Designing a minibinder against a nuclear transport factor 2 family protein

The binder covers a surface assembled from the helices, strands and loops of its target, a nuclear transport factor 2 family protein from Actinomycetota. Exposed aromatic and aliphatic side chains lie there among acidic and basic ones, and the 82-residue binder meets them mainly with its first helix. Nothing here has been measured: every structure and every effect on binding is a computed prediction.

Target sequence: MATSQVATPIDDATAHRLSARFNDVFETLDAGDDLFAPDVFFDLNMPVWRFQLQGPEAWEAQLKKLAEGPVKIRILRTTPTSSGFVTEHEERGEVDGRTLSARRLWLCEVHDGRITDVVGYCSGEWDEELRARHAAEAPMIRPDPPDPEVQRSNDGGRP

Starting binder sequence: MENEVRLYIRARKQFEGLLRNELRKILKMYFDDLSKEARERVIEEFLEAVKDFESFIAEVILYRDEDGDLRVSTKILAAISN

Co-folded model of the target and the binder:
């Protein structure tokens, strides 16, 4: 019997499809039945605390516990790896009349078409005051590109 | 087991919003059985304790007292006044 040495990477289309589903959970608060392995492990690195969770139910419970209203996720980048993917996103939402944003990096391992391990790193949630102070004091060499479809057509903030 | 959370916070006053949001997450993770009002009250007590400092290092303890009420203890270890 030949021993399989296949640590082949998941194909890129699969990595992007799983990344999109992973990112959707932040908006839907529902992981569904087959995105995560039953024993998936989460290691979440926040600016002032670290949280570890076991299982998809714990992940959903944490997301629901922390949710204070709808959010939008913008995927900034997904990079397939040999054993999964890395995805970078921005979350933007409104909490108690304040707009908050956070950027996060997620390292995800995939086995048998399901996510088995997640390591997260979060910038922290920036409010409007922090964003304004940053804009005034830290000029951006490469500013974020505008959203060409939405920012110009739906943003009533055109001066 | 979530009777106490101890933090050492080094920060500047201008980042109050970030601190508020991170404390809110910690409180929701460990004291979710208590009301939102109780959790927000201890955040405000902490922020009041540091309001007169431009920058500070503080030991912050979030805990349940003997009656089960959520409390915060703030000890200023170092500070620069406003």
């Amino acid at each position: 019997m030949a021993t399989s040495q296949v640590a082949t990477p998941i194909d890129d289309a699969t990595a992007h499809r799983l990344s999109a589903r992973f990112n959707d959970v932040f908006e839907t608060l529902d992981a569904g039945d087959d995105l995560f392995a039953p024993d998936v492990f989460f290691d979440l690195n926040m600016p002032v605390w670290r949280f570890q969770l076991q299982g998809p139910e714990a992940w959903e419970a944490q997301l629901k516990k922390l949710a204070e209203g709808p959010v939008k996720i913008r995927i900034l980048r997904t990079t397939p790896t040999s054993s999964g993917f890395v995805t970078e996103h921005e979350e933007r939402g409104e909490v108690d009349g304040r707009t908050l944003s956070a950027r996060r990096l997620w390292l995800c391992e995939v086995h048998d078409g399901r996510i088995t391990d997640v390591v997260g790193y979060c910038s922290g949630e920036w409010d409007e005051e922090l964003r304004a102070r940053h804009a005034a004091e830290a000029p951006m060499i490469r500013p974020d590109p505008p959203d060409p479809e939405v920012q110009r057509s739906n943003d009533g903030g055109r001066p | 087991m979530e009777n106490e959370v101890r933090l050492y916070i080094r920060a500047r006053k201008q980042f109050e919003g970030l601190l508020r949001n991170e404390l809110r997450k910690i409180l929701k993770m460990y004291f979710d059985d208590l009301s939102k009002e109780a959790r927000e009250r201890v955040i405000e007590e902490f922020l009041e304790a540091v309001k007169d400092f431009e920058s500070f290092i503080a030991e912050v303890i979030l805990y349940r007292d003997e009656d089960g009420d959520l409390r915060v203890s703030t000890k200023i270890l170092a500070a620069i006044s406003n």

In the starting model, Val5 and Leu7 on the binder's first strand join Ile26 and Tyr30 on its first helix around target Trp49. Binder Lys25 and Lys28 form salt bridges with target Glu125 and Glu68, respectively. All mutations are in the binder, and each variant is built on and compared with the parent, the best design up to that point.

1. With Leu18 to Ile and Met29 to Asn, both in the first helix, affinity probably rises above that of the starting design. Leu18 lies against target Gly124, whereas Ile reaches Pro47 and Leu130. Met29 touches target Phe51, Gln62 and Leu66; the smaller Asn keeps Phe51 and forms a hydrogen bond with Gln62. Either the new nonpolar contacts or the hydrogen bond could account for the gain. This variant becomes the parent.

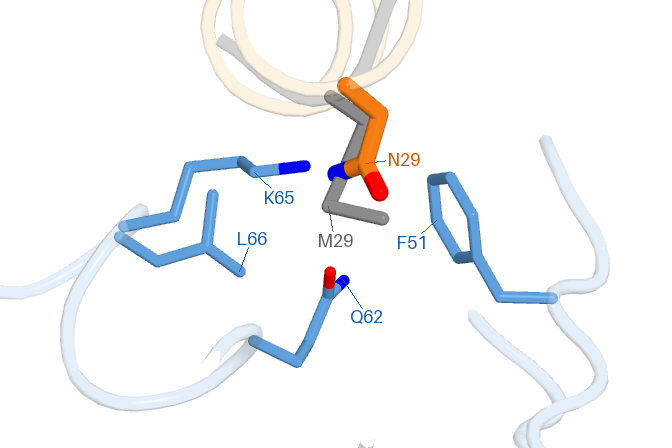
Met29 to Asn beside target Phe51, Gln62, Lys65 and Leu66, with the old side chain in gray, the new one in orange and target residues in blue. These views use one predicted model apiece and draw its polar contacts as dashes; the text follows the consensus of the predictions, so the two can differ.

2. Gly17 to Val together with Glu48 to Asp is predicted to enhance affinity. Gly17, in the first helix, only grazes target Asp127, while Val supplies a side chain that rests against Asp127 and Leu130. Binder position 48, in the second helix, has no lasting contact with the target in either form. Filling the space at position 17 is therefore the likelier explanation, although the mutations are not separated. Both are carried forward.

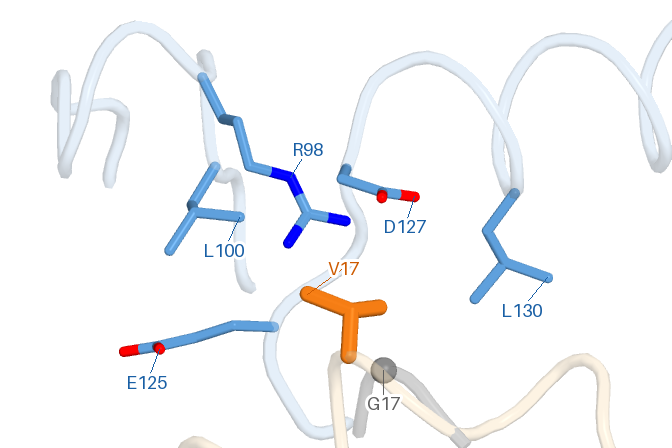
Gly17 to Val, shown with target Arg98, Leu100, Glu125, Asp127 and Leu130.

3. Computed affinity following Asn21 to Met turns out higher. Asn21, in the first helix, makes a hydrogen bond with target Glu125. Met gives this up but extends along target Glu68, Val95, Leu100 and Glu125. Binder Gln14 and Phe15 also gain contact with target Leu130, and binder Val17 with Leu100. The gain belongs to this single mutation, and it suggests that covering nonpolar surface here is worth more than the hydrogen bond. Met21 joins the parent.

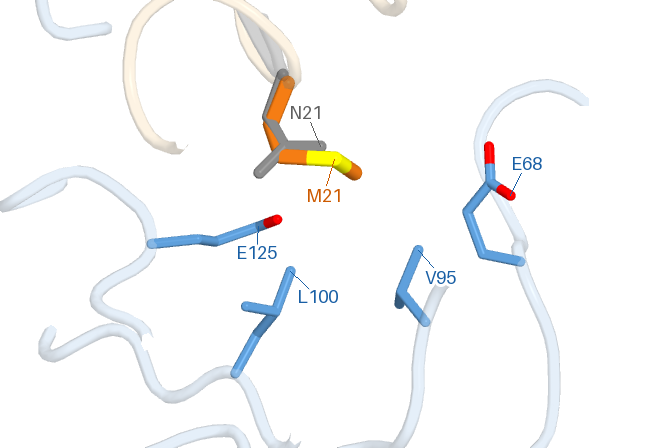
Asn21 to Met among target Glu68, Val95, Leu100 and Glu125.

4. If Leu7 to Val and Ile18 to Phe are introduced, the binder is expected to bind less well. Val7, on the first strand, still touches target Trp49. In the parent, Ile18 contacts target Pro47, Gly124, Trp126 and Leu130, but the larger Phe retains only Pro47 and Gly124, and binder Met21 loses target Val95. A rigid ring may fit this site poorly, though the shorter side chain at position 7 could also contribute. The parent is retained.

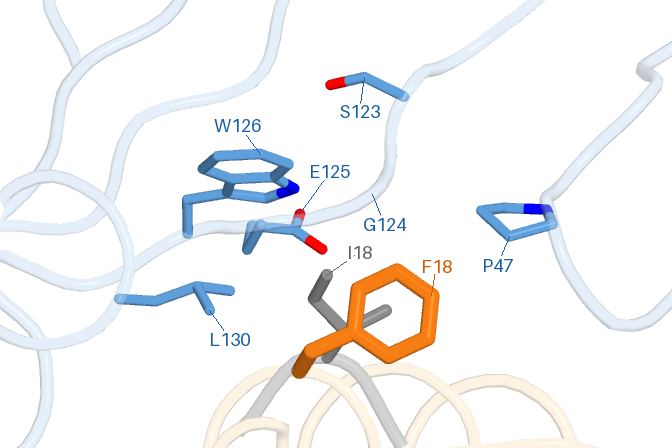
Ile18 to Phe near target Pro47, Gly124, Trp126 and Leu130.

5. With Val17 to Gly, Ile18 to Leu and Asn29 to Met, predicted binding goes down. All three restore starting residues. Gly17 gives up the contacts that Val now makes with target Arg98 and Leu100, and Leu18 loses target Trp126 and Leu130. Met29 touches more of the target than Asn but lacks the hydrogen bond to Gln62. The decline agrees with the first two variants without showing which position matters most, and the reversions are discarded.

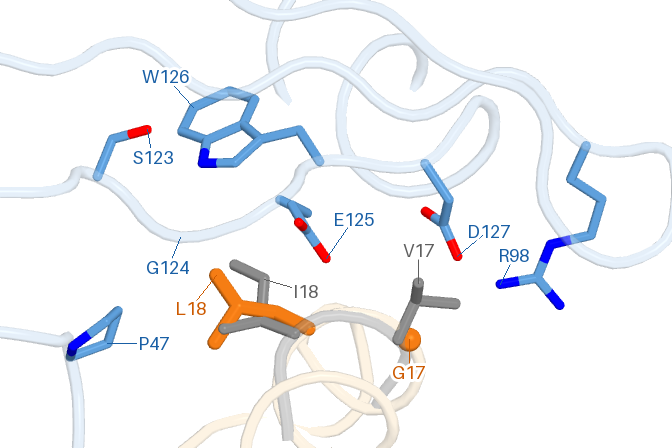
Ile18 to Leu and Val17 to Gly, shown with target Pro47, Arg98, Gly124, Trp126 and Asp127.

6. The affinity of the variant combining Ile18 to Val, Glu22 to Arg and Glu54 to Val probably falls far below the parent's. No reliable arrangement of the complex emerges, so only the old contacts can be described. Glu22, in the first helix, lies against target Met46, Pro47 and Val48, and Glu54, on the second strand, brushes target Arg133. Shortening residue 18 while placing a long cation beside it may disrupt the fit around target Pro47. The parent stands.

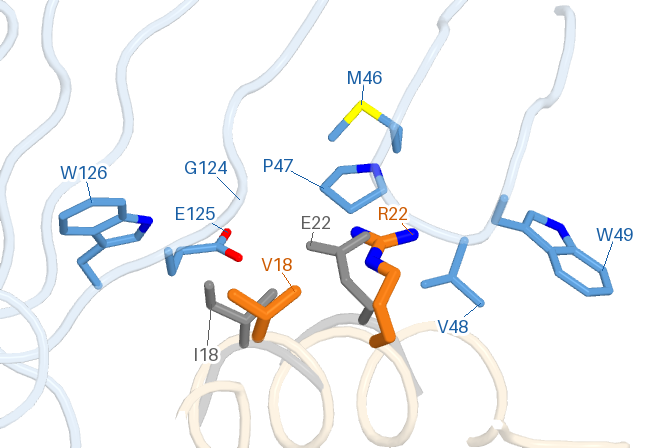
Ile18 to Val and Glu22 to Arg, shown with target Met46, Pro47, Val48, Gly124 and Trp126.

7. Met21 to Ser, Asn29 to Met and Glu54 to Pro together reduce modelled affinity sharply. Ser21 forms a hydrogen bond with target Glu125 but is too short to reach Glu68, Val95 or Leu100. Met29 again trades the bond to target Gln62 for broader contact, and Pro54 makes no stable contact. Binder Gln14 and Phe15 also leave target Leu130. Losing Met21 is a plausible cause, given variant 3, but proline may also distort the second strand. None of these is kept.

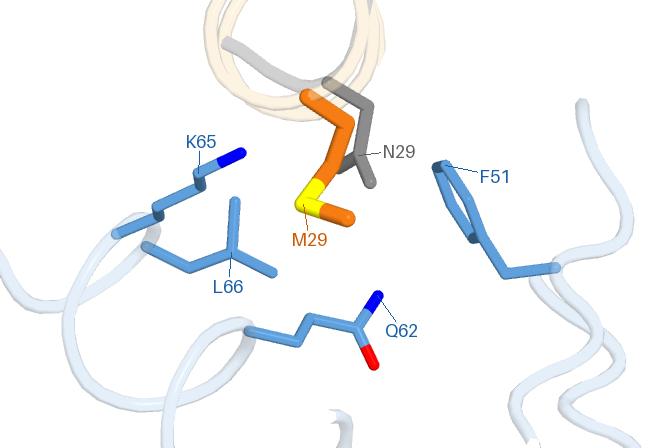
Asn29 to Met beside target Phe51, Gln62, Lys65 and Leu66.

8. Predicted affinity after Met21 to Arg and Glu22 to Thr is much lower. Arg21 forms salt bridges with target Glu68 and Glu125 and still touches Leu100, but it loses Val95. Thr22 keeps target Val48 while losing Met46 and Pro47. The new salt bridges appear not to repay the lost nonpolar contact, perhaps because charged groups must shed water to enter an interface. The parent is unchanged.

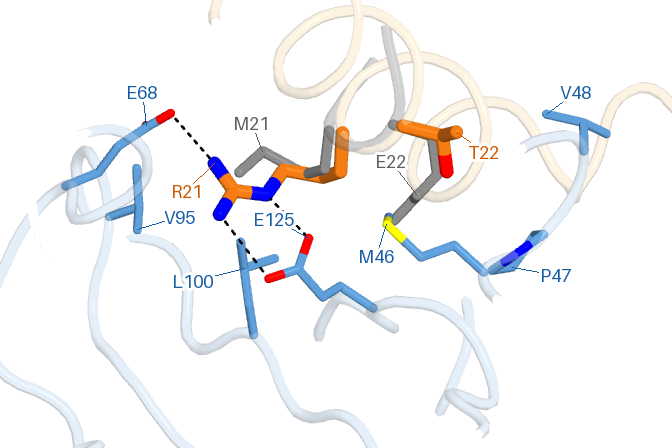
Met21 to Arg and Glu22 to Thr, shown with target Met46, Pro47, Val48, Glu68, Val95, Leu100 and Glu125.

9. If Phe15 to Trp and Tyr30 to Asp are made, the binder is predicted to hold the target more weakly. Phe15, in the loop before the first helix, touches target Leu130, whereas Trp finds no steady partner. Tyr30 both lies against target Trp49 and forms a hydrogen bond with it, while the short, charged Asp scarcely reaches it. Each mutation removes an aromatic contact, so either may be responsible. Neither is carried forward.

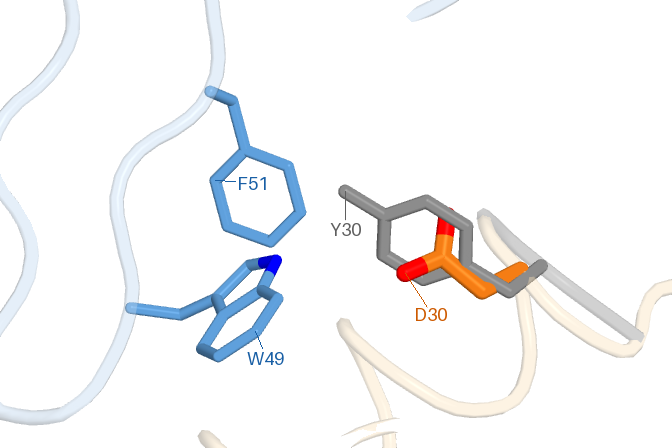
Tyr30 to Asp beside target Trp49 and Phe51.

10. With Arg24 to Pro and Tyr30 to Leu, expected binding drops steeply. The complex can no longer be modelled with confidence. In the parent, Arg24 forms salt bridges with target Glu68 and Asp96. Proline cannot make these, and because it lacks a backbone NH it is likely to disturb the first helix. Leu30, in turn, cannot reproduce tyrosine's hydrogen bond to target Trp49. The variant is set aside.

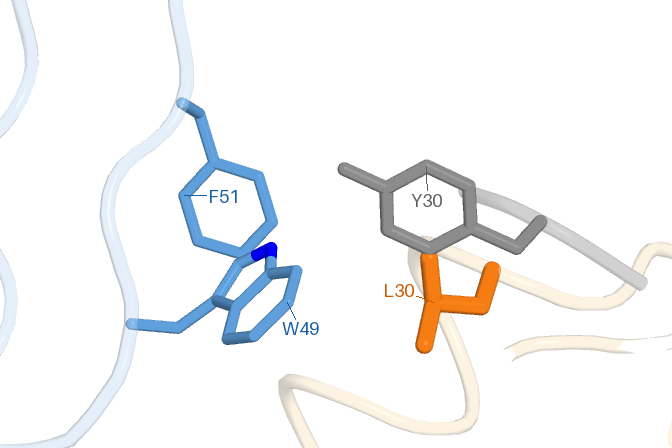
Tyr30 to Leu beside target Trp49 and Phe51.

11. The affinity of the Lys28 to Asp variant probably sinks below the parent's. Lys28, in the first helix, lies along target Lys65 and Leu66, donates a hydrogen bond to the Lys65 backbone and forms a salt bridge with Glu68. Asp keeps only a backbone hydrogen bond with Lys65. As the only mutation, it suggests that this site suits a long, positive side chain, although length and charge change together. The parent keeps Lys28.

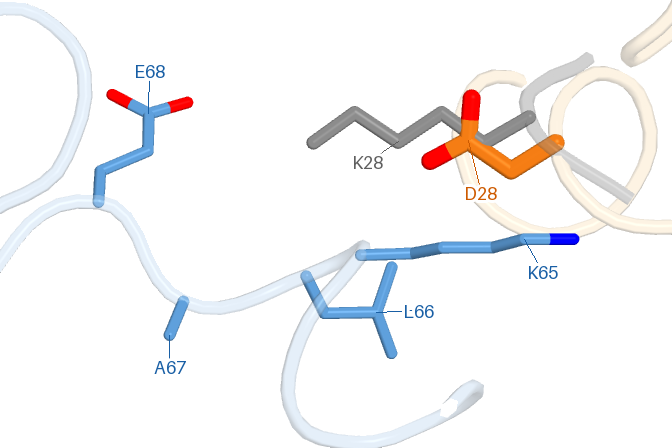
Lys28 to Asp next to target Lys65, Leu66, Ala67 and Glu68.

12. Leu7 to Gln combined with Tyr30 to Val is predicted to be strongly affinity-reducing. The model gives no dependable placement of the binder. Both original residues touch target Trp49, so making one polar and the other small probably weakens the cluster around that ring. Leu7 may also help hold the first strand against the rest of the binder. Both mutations are dropped.

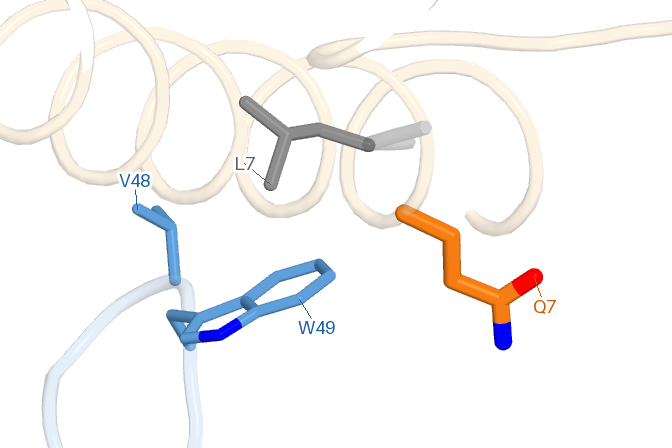
Leu7 to Gln near target Val48 and Trp49, with the variant superimposed on the parent's pose.

13. Modelled affinity following Ile18 to Leu and Met21 to Asn turns out far lower. Leu18 loses target Trp126 and Leu130. Asn21 regains its hydrogen bond with target Glu125 but gives up Glu68, Val95 and Leu100, and binder Val17 loses target Arg98 and Leu100. This reverses variant 3 and supports the idea that Met21 helps seat its neighbors, though the share due to Leu18 is unresolved. The parent is retained.

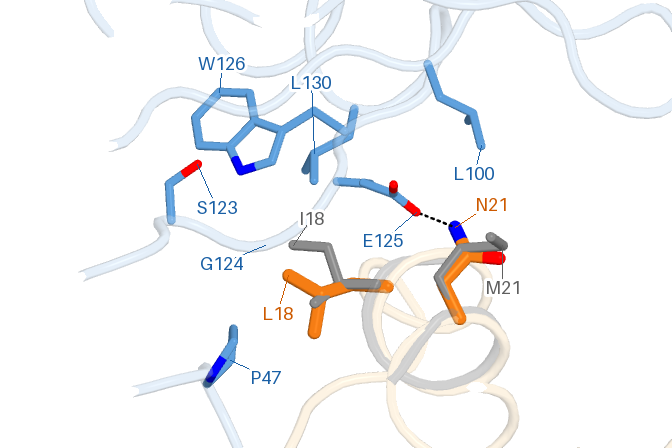
Ile18 to Leu and Met21 to Asn, shown with target Pro47, Leu100, Gly124, Glu125, Trp126 and Leu130.

14. If Val17 to Asp and Asp32 to Asn are introduced, the binder is expected to bind much worse. Asp17 loses target Arg98 and Leu100 and brings a negative charge close to target Asp127 and Glu129. In the loop after the first helix, Asn32 still touches target Lys65 but cannot form the salt bridge that Asp makes. Repulsion at one site and lost attraction at the other probably add up, and neither mutation is kept.

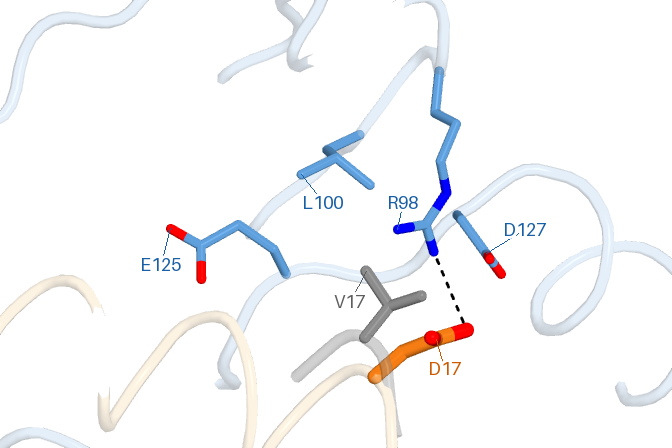
Val17 to Asp among target Arg98, Leu100, Glu125 and Asp127.

15. With Ile18 to Val and Glu22 to Gln, computed binding goes down. Val18, shorter by one carbon, only skims the target surface from Pro47 to Leu130 that Ile contacts. Gln22 preserves the contacts of Glu with target Met46, Pro47 and Val48. The contacts thus point to an underfilled site at position 18, although removing the charge at position 22 may matter too. The parent stands.

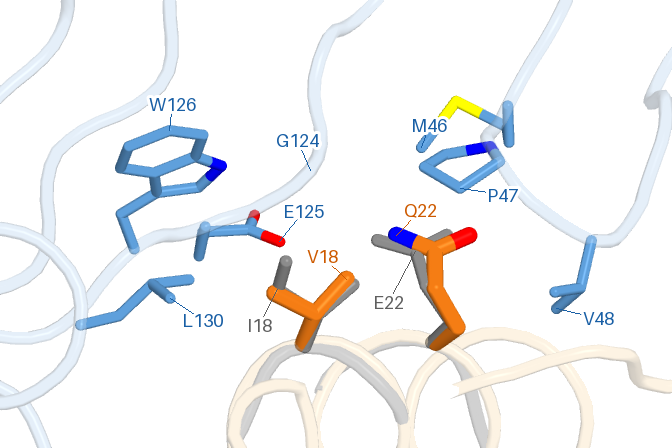
Glu22 to Gln and Ile18 to Val, shown with target Met46, Pro47, Val48, Gly124, Trp126 and Leu130.

16. With Gln14 to Gly, Ile18 to Leu and Lys28 to Arg, affinity probably rises above the parent's. Gly14 gives up the contacts of Gln with target Leu130 and Arg133, but binder Lys13 gains a backbone hydrogen bond with Arg133, perhaps because the loop can now rearrange. Leu18 contacts target Pro47, Gly124 and Glu125, losing Trp126 and Leu130. Arg28 keeps the salt bridge with target Glu68 and shifts its hydrogen bond from the backbone of Lys65 to that of Leu66. The contacts do not single out a cause, but Leu18 is evidently tolerated in this setting. All three mutations are adopted.

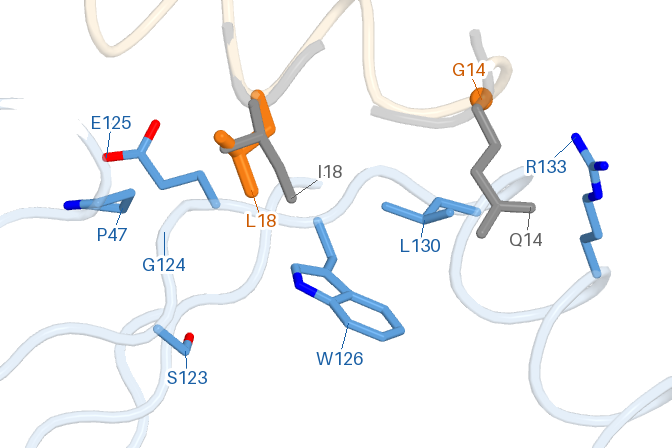
Ile18 to Leu and Gln14 to Gly, shown with target Pro47, Gly124, Glu125, Trp126, Leu130 and Arg133.

Variant 16 is the best design overall, with a confidently modelled interface and a predicted affinity far above that of the start. It differs from the starting binder by Gly14, Val17, Met21, Arg28, Asn29 and Asp48, while position 18 has returned to Leu.

Final binder sequence: MENEVRLYIRARKGFEVLLRMELRKILRNYFDDLSKEARERVIEEFLDAVKDFESFIAEVILYRDEDGDLRVSTKILAAISN

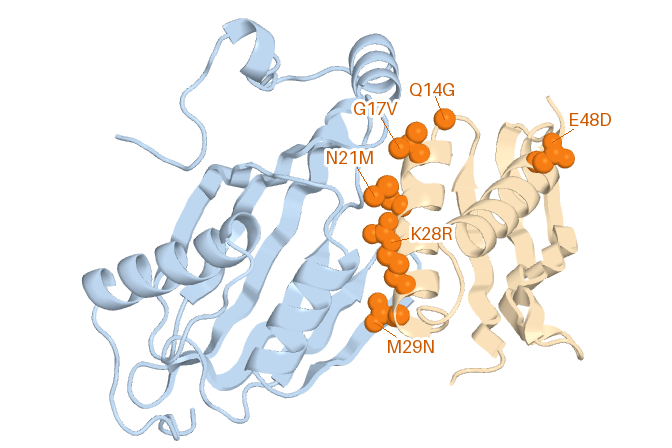
The final complex, with the target in pale blue, the binder in pale orange and side chains that differ from the start as orange spheres.

The predictions favor a binder whose first helix combines well-fitted nonpolar side chains with complementary charges. The clearest preferences are Met at binder position 21, reaching target Val95 and Leu100, and a long, positive Lys or Arg at position 28, facing target Glu68. The other preferences rest on combined mutations. They favor Val at 17 against target Leu100, Ile or Leu at 18 against Pro47, and Asn at 29 for its hydrogen bond to Gln62. They also favor keeping binder Leu7 and Tyr30 around target Trp49, Phe15 against Leu130, Glu22 against Pro47 and Val48, and Arg24 paired with Glu68 and Asp96. The models disfavor acidic residues at binder positions 17 and 28, polar or charged replacements for Met21, Val or Phe at 18, proline within the first helix, and loss of the aromatic ring at 30.